Walking a nanobody across the surface of a HicA protein

The surface covered by this binder is a patch where helices and loops of the target meet. Its middle is a loop rich in proline, aspartate and lysine; beside it lie a short polar and aromatic loop and helix faces carrying both acidic and basic side chains. The target is a HicA protein, annotated as coming from Agaricomycetes incertae sedis, and the sequence used may be one domain of it. The binder is a nanobody, a single antibody domain that reaches its target mainly through three loops, CDR1, CDR2 and CDR3. Structures and binding effects alike were computed, not measured; however plausible, they are only predictions.

Target sequence: MKWEVFVKAMQGMGFTYDPSTAGSSVKFDPPDKKDSSITFHKPHPDPTLQGTMLLEFRRRLQRQYGWTTEHFAKFEAEAHAVEEEVD
Starting nanobody sequence: QVQLVETGGGLVQPGGSLRLSCTASGFSLSDYNATWYRQAPGKQRELVAVISAKNDRANYTDSVRGRFTISRDNTKNMVYLQMNSLKPEDTAVYYCNVGGSSSWGQGTQVTVSS

A model of the two together, with the target as the first chain:
């Protein structure tokens, strides 16, 4: 999964981030104001998230926000919609 | 019970403008990020814009950046989408969503046609 696709899928789940942020460390603000932000590192030099990195990102989302199977299904649907637009 | 109602859609010529409104009931909009989506016939629903509850920072899909503006009025419990320089490819049913909820309203139709 390309980093750009991951970011757009996160926005599809109701997250925001500061688009002016420089560097590889990107802080996402969750949909609920009361929840703590989560930071992911953009992979460099290739912006492709490897399978193990993506599994760890999903595990962190589950632990921090209690994402269910339904949340991950919606996330995958958002990611597929973005990939279809690029193609 | 959480409810979102979209209004303000209509028929407009290319280059025209519309302002969509989303009214939230059953919860405080100030606690959650808000999102506008759209769905064109035969396509999947796509994200258009997100506004942060923390600081009102907005993110936009590339195709609308610079033309659309998402905003909120927490005193009215409302979210807006100002759409300028409308194009035929903006034709869709527009939906608002809060907190990444799986519940969707009926949406509001926007048609951009000469």
């Amino acid at each position: 999964m390309k980093w750009e696709v991951f970011v757009k899928a996160m926005q599809g789940m109701g997250f925001t981030y500061d688009p002016s942020t420089a560097g590889s460390s990107v802080k996402f603000d969750p949909p609920d104001k009361k929840d703590s932000s989560i930071t992911f590192h953009k992979p460099h030099p290739d912006p492709t998230l490897q399978g193990t990195m993506l599994l760890e990102f999903r595990r962190r989302l589950q632990r921090q926000y209690g994402w269910t199977t339904e949340h991950f299904a919606k996330f995958e649907a958002e990611a597929h919609a973005v990939e279809e637009e690029v193609d | 019970q959480v409810q979102l109602v979209e209004t303000g859609g209509g028929l407009v010529q290319p280059g025209g403008s519309l302002r969509l409104s989303c009214t939230a009931s059953g919860f405080s909009l100030s606690d959650y990020n808000a999102t506008w989506y759209r769905q064109a016939p035969g396509k999947q629903r796509e994200l258009v814009a997100v506004i942060s509850a923390k600081n009102d920072r907005a993110n936009y899909t590339d195709s609308v950046r610079g033309r659309f503006t998402i905003s909120r009025d927490n005193t009215k419990n409302m979210v807006y989408l100002q759409m300028n320089s409308l194009k035929p490819e903006d034709t869709a049913v527009y939906y608002c969503n809060v907190g990444g909820s799986s519940s969707w309203g009926q949406g509001t139709q926007v048609t951009v046609s000469s």

Residues are numbered sequentially along each chain, not by an antibody scheme. In the starting model, CDR1 lay along the target's central loop, where the binder's N33 side chain hydrogen-bonded to the backbone of target G14, D29 and P30. In CDR2, binder N59 held target Q11 and Y17, while V50 and S52 rested on target T16. CDR3 did little: G100 and S101 each made a backbone hydrogen bond to target K74. This design was the first baseline.

The first variant combined V50N, S52M and G100W. V50 and S52, in CDR2, both lay against target T16, and G100, in CDR3, offered only its backbone to target K74.

Engineered into the baseline, the V50N, S52M and G100W substitutions together were predicted to loosen binding to the target, so the baseline stood. The model gave no trustworthy placement for the new side chains. One possible reason is that V50N put a polar group where a hydrophobic one had packed, but the three effects cannot be separated.

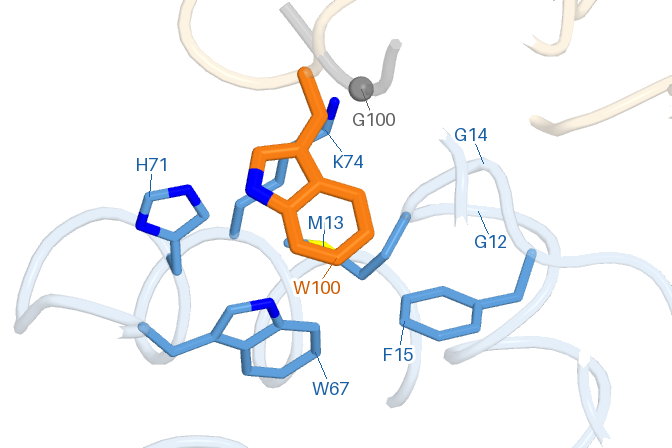
G100W laid onto the earlier design's pose, with the old side chain in gray, the new one in orange and target residues, including F15, W67, H71 and K74, in blue. Dashes in these pictures mark polar contacts in a single prediction; the text goes by what most predictions agree on, which may be fewer bonds.

The next variant carried N33K alone. In CDR1, N33 hydrogen-bonded through its side chain to the backbone of target G14, D29 and P30, packed on target P31, and paired with P31 backbone to backbone.

It was N33K that was evaluated, and the resulting binder was predicted to be a looser binder of the target than the baseline, which was kept. No reliable new contacts could be read. Lysine is longer than asparagine and charged, so it probably could not replace the compact amide in this snug spot.

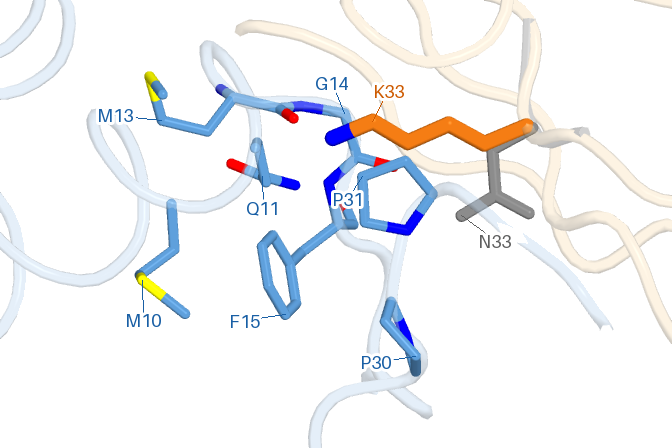
N33K laid onto the earlier design's pose, near target residues G14, F15, P30 and P31.

N97Q came next, at the start of CDR3. N97 had no steady contact with the target.

Expected binding for N97Q against the target was likely worse than that of the baseline, which again stood. The variant's placement was uncertain, and the contacts do not explain the result. Glutamine has the same amide on a longer chain, so the extra length may have disturbed the loop from within.

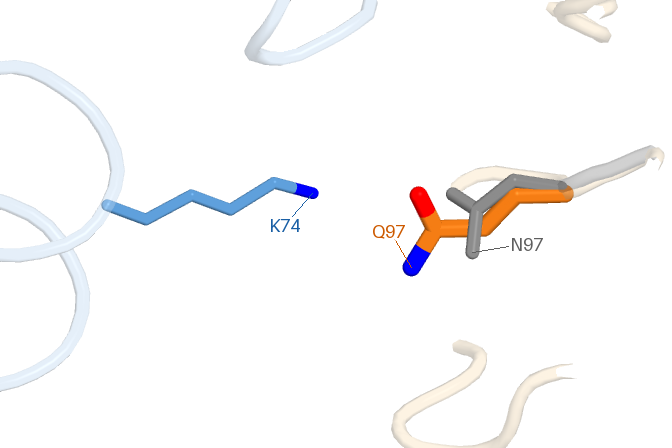
N97Q laid onto the earlier design's pose, with target residue K74.

The following variant returned to CDR3 with G100Y alone. G100 still made just its backbone hydrogen bond to target K74.

So, the G100Y variant versus the baseline: the variant was predicted to bind tighter, and Y100 was carried forward. The new tyrosine packed on target F15, P31, W67 and H71 and hydrogen-bonded to W67, while binder V50 now also touched target G14. Binder K54 lost a hydrogen bond to target S37. The likely reason is that an aromatic side chain filled a partly aromatic area that glycine had left empty.

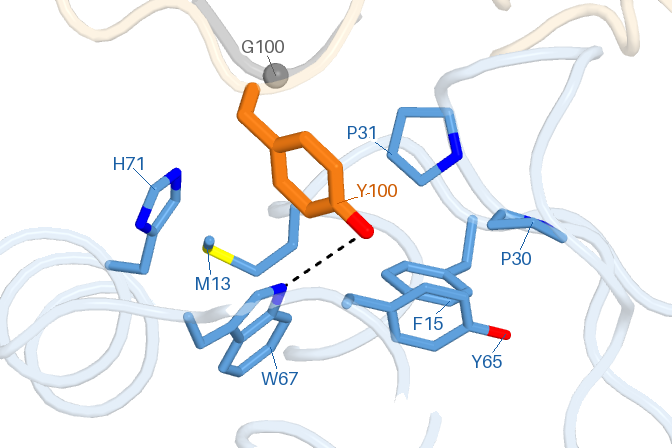
G100Y in CDR3, near target residues F15, P31, W67 and H71.

Three substitutions were then made on the new baseline: S30N, Y32H and R57K. In CDR1, S30 had only a marginal contact with target K33, and Y32 packed on target D32. In CDR2, R57 packed on target D18 and formed a salt bridge with target D29.

Engineered into the baseline, S30N, Y32H and R57K together were predicted to tighten binding to the target, and all three were kept. N30 gained a backbone hydrogen bond to target K33, H32 still packed on D32, and K57 paired with D18. Binder K54 took over the salt bridge with D29, though it lost a hydrogen bond to the backbone of D35. The better spread of opposite charges may have helped, but no single substitution can claim the gain.

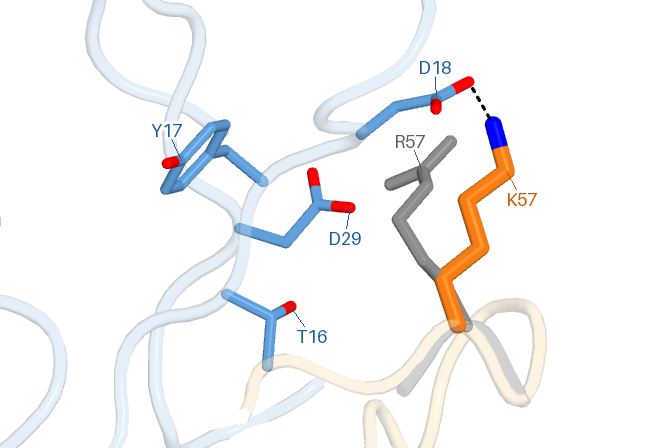
R57K in CDR2, near target residues T16, Y17, D18 and D29.

The next variant, H32Y, put the original tyrosine back at position 32 and left the other substitutions in place. H32 packed on target D32.

It was H32Y that was evaluated, and the resulting binder was predicted to be a looser binder of the target than the baseline, so H32 stayed. Y32 packed on D32 just as histidine had. Binder S101 gained a backbone hydrogen bond to target K74, but K54 lost its salt bridge with D29, which may account for part of the drop.

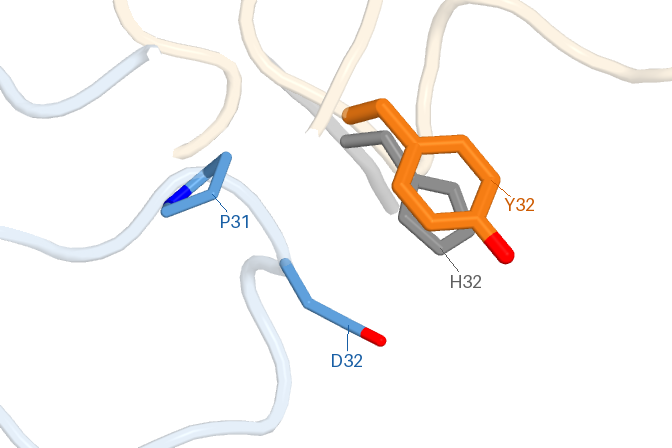
H32Y in CDR1, near target residues P31 and D32.

D31A, T35V and N59G were made together. D31 paired backbone to backbone with target K33, and T35 only grazed target G14. N59 packed on target Q11, T16 and Y17, and its side chain hydrogen-bonded to Q11 and to the backbone of Y17.

Expected binding for D31A, T35V and N59G against the target was likely far worse than that of the baseline, which was retained. No dependable pose emerged. Glycine has no side chain with which to make N59's contacts, a plausible cause, though the other two substitutions may have contributed.

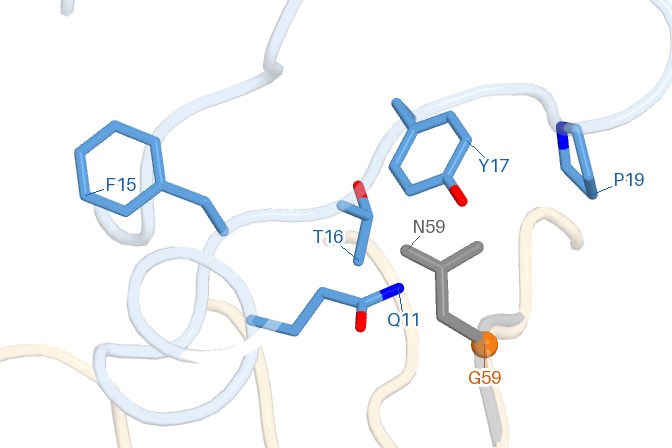
N59G laid onto the earlier design's pose, near target residues Q11, T16 and Y17.

The next variant brought V50H, N55Y and K57T into CDR2. V50 packed on target G14 and T16, N55 lay at the edge of target D29, and K57 packed on and formed a salt bridge with target D18.

So, the V50H, N55Y and K57T variant versus the baseline: the variant was predicted to bind much weaker, and none of it was kept. Its contacts could not be placed with confidence. Histidine is bulkier and more polar than valine, so it may have suited the small space beside G14 and T16 poorly; the shares of the three remain unknown.

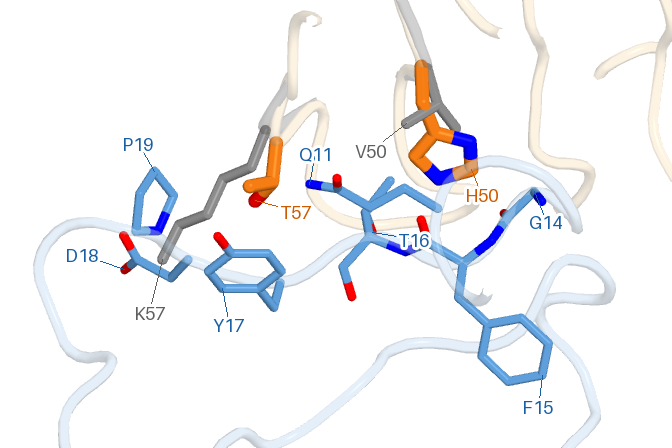
V50H and K57T laid onto the earlier design's pose, near target residues G14, T16 and D18.

S101Q followed, alone, in CDR3. In this baseline S101 made only a slight contact with target K74.

Engineered into the baseline, S101Q was predicted to loosen binding to the target by a wide margin, and S101 stayed. Q101 had the same slight contact with K74, and the one recorded loss was N30's backbone hydrogen bond to target K33. These contacts do not adequately explain so large a drop.

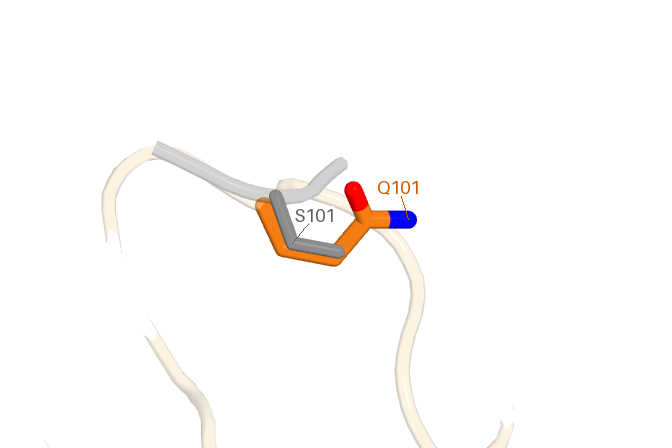
S101Q in CDR3, where no target residue is close enough to be drawn.

N33L, A53V and N59S were then combined. N33 hydrogen-bonded through its side chain to the backbone of target G14 and P30, besides its backbone pairing with and packing on P31. A53 packed on target K33, and N59 still held Q11, T16 and Y17.

It was N33L, A53V and N59S that were evaluated, and the resulting binder was predicted to be a far looser binder of the target than the baseline, which remained in place. The new arrangement was too uncertain to read. Leucine cannot make the side-chain hydrogen bonds of N33, a likely contributor, though not one isolated here.

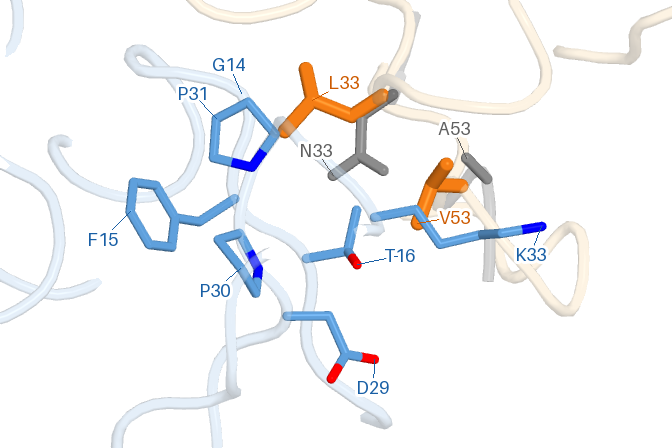
N33L and A53V laid onto the earlier design's pose, near target residues G14, P30, P31 and K33.

The next substitution was G99R, in CDR3. G99 sat close to target M13 and P31, with only marginal contact.

Expected binding for G99R against the target was likely far worse than that of the baseline, and G99 was kept. The model placed the arginine without confidence. A long, charged side chain probably had no room where glycine had none at all.

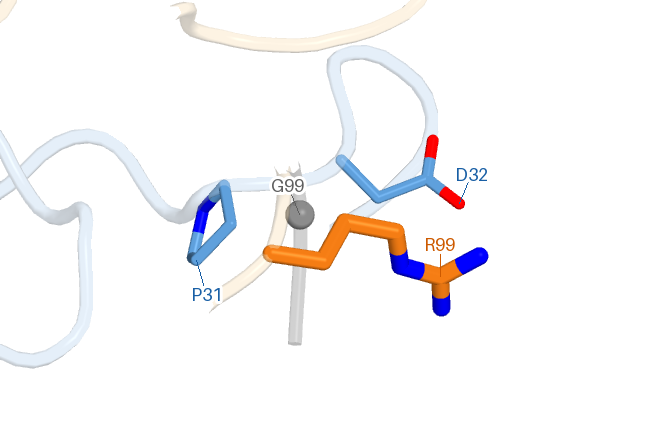
G99R in CDR3, near target residues P31 and D32.

S102T came next, also in CDR3. S102 had no steady contact with the target.

So, the S102T variant versus the baseline: the variant was predicted to bind tighter, and T102 was carried forward. Threonine hydrogen-bonded to target E70 and packed on E70 and H71. Nearby, binder D31 packed on target K34, Y37 on E78 and Y100 on D32, while Y100 let go of M13 and F15 and K57 no longer packed on D18. Threonine keeps serine's hydroxyl and adds a methyl group, which probably supplied the extra packing.

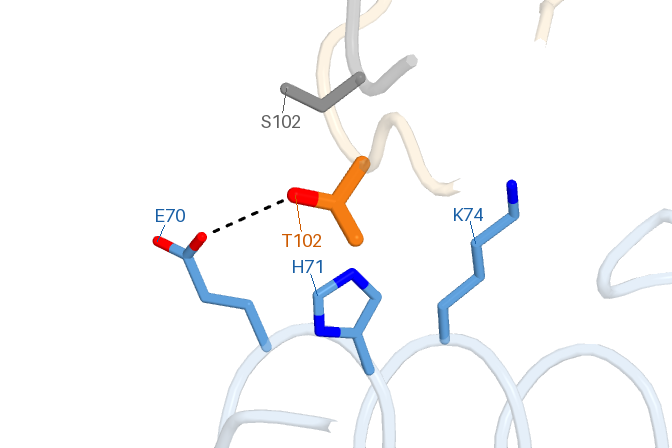
S102T in CDR3, near target residues E70, H71 and K74.

S101Q was then made again, this time beside T102. S101 now had a backbone hydrogen bond to target K74.

Engineered into the baseline, S101Q was predicted to preserve binding to the target at about the same level, so the baseline was left unchanged. The backbone bond to K74 remained, as might be expected when only the side chain changes. Binder D31 gained a salt bridge with target K33, and H32 a hydrogen bond to D32, with no clear benefit. The same substitution had fared far worse before T102 was present, so its effect seems to depend on its surroundings.

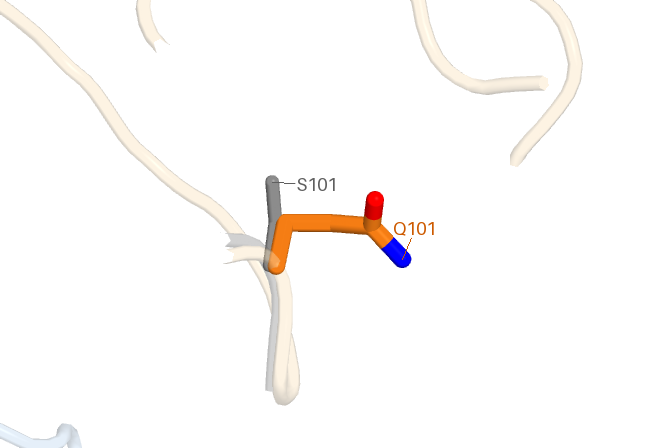
S101Q beside T102, where no target residue is close enough to be drawn.

Another variant joined S52A, G99E and T102V. S52 only brushed target T16, G99 lay near M13 and P31, and T102 hydrogen-bonded to E70 while packing on E70 and H71.

It was S52A, G99E and T102V that were evaluated, and the resulting binder was predicted to be a far looser binder of the target than the baseline, which held. No firm contacts could be assigned. As with G99R, a large charged side chain replaced glycine at position 99, which may be much of the trouble, but the losses at 52 and 102 cannot be ruled out.

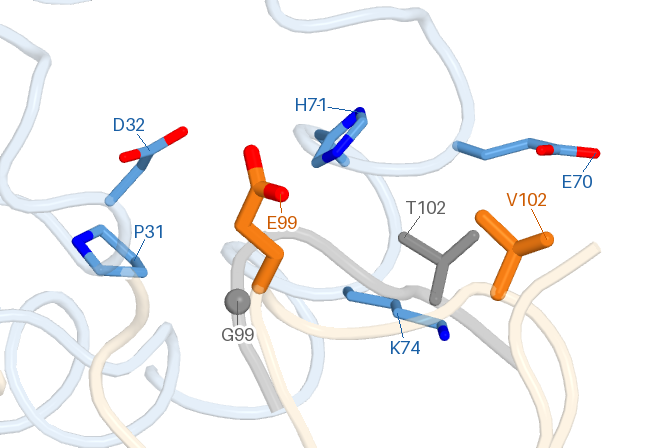
G99E and T102V in CDR3, near target residues P31, D32, E70 and H71.

D31S, G99V and Y100A were taken together next. D31 paired backbone to backbone with target K33 and packed on K34, and G99 kept its faint contact with M13 and P31. Y100 packed on target P31, D32, D35 and Y65, hydrogen-bonded to D35, and made a backbone hydrogen bond to H71.

Expected binding for D31S, G99V and Y100A against the target was likely far worse than that of the baseline, so nothing changed. The pose was unreliable. Alanine lacks both the ring and the hydroxyl of Y100, a sufficient reason for some loss, but the group does not show how much.

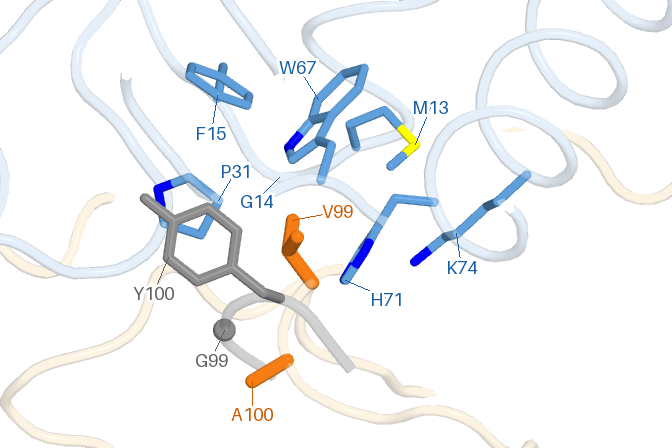
G99V and Y100A laid onto the earlier design's pose, near target residues P31, W67 and H71.

H32Y, K57G and S101Q were combined in the next variant. H32 packed on target D32, K57 formed a salt bridge with target D18, and S101 made its backbone hydrogen bond to K74.

So, the H32Y, K57G and S101Q variant versus the baseline: the variant was predicted to bind tighter, and all three substitutions were kept. Y32 still packed on D32, Q101 kept the backbone bond to K74, and G57 merely grazed T16. Binder D31 shifted from packing on K34 to packing on and pairing with K33, while N30 lost its backbone bond to K33. The D31–K33 salt bridge had also appeared with S101Q alone, without a gain, so the contacts leave the improvement largely unexplained.

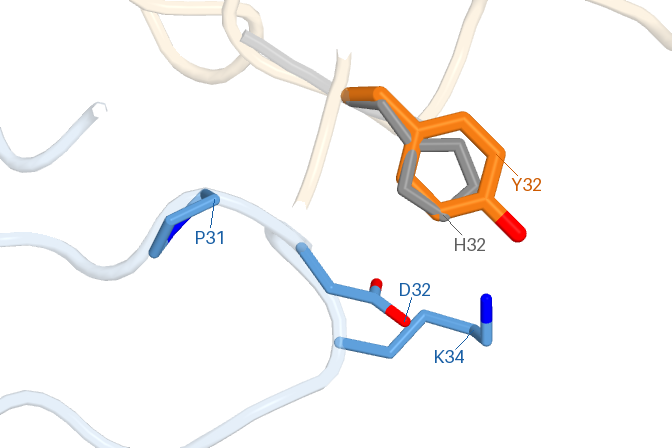
H32Y in CDR1, near target residues P31, D32 and K34.

That variant was the best design overall, and it was predicted to bind far better than the starting nanobody. It differs from the start by S30N, R57G, G100Y, S101Q and S102T; position 32 ended as the original tyrosine.

Final nanobody sequence: QVQLVETGGGLVQPGGSLRLSCTASGFSLNDYNATWYRQAPGKQRELVAVISAKNDGANYTDSVRGRFTISRDNTKNMVYLQMNSLKPEDTAVYYCNVGYQTSWGQGTQVTVSS

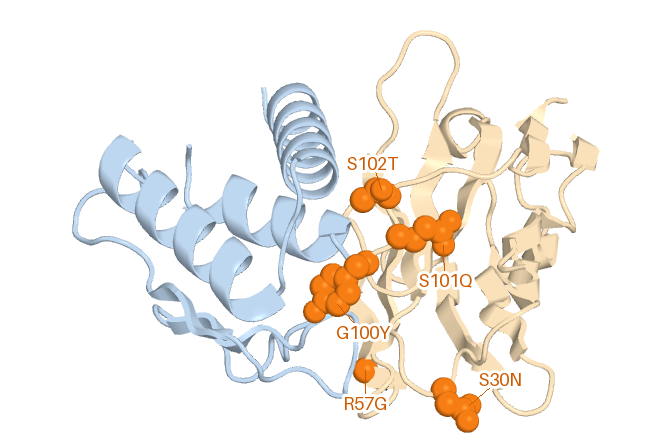
The whole final complex, with the target in pale blue, the binder in pale orange and the side chains that differ from the start as orange spheres.

What does this target want from a binder? The predictions favor a compact amide at 33, where asparagine reaches the backbone of target G14 and P30; lysine alone was worse, and leucine failed within a group. They also favor asparagine at 59, against target Q11, T16 and Y17, and a small hydrophobic residue at 50, against G14 and T16, though both positions were tested only in groups.

In CDR3, the clearest gains came from tyrosine at 100, which in the final model lies against target P31, D32 and Y65 and hydrogen-bonds to D35, and from threonine at 102, beside E70 and H71. Position 99 is best left as glycine: arginine alone was far worse, and glutamate and valine each appeared in groups that did badly. Position 97 is also best left alone, although it does not touch the target steadily.

Charge matters, but not everywhere. An acid at 31 suits target K33 and K34, and lysine at 54 suits D29, whereas the salt bridge from position 57 appears dispensable, since glycine there was part of an improved group. Positions 32 and 101 depend on context: tyrosine and histidine each did well at 32 in different backgrounds, and glutamine at 101 ranged from harmful to harmless. The predictions therefore advise against bulk at 99, against losing the amide at 33 or the ring at 100, and against assuming that a substitution judged in one background will behave the same in another.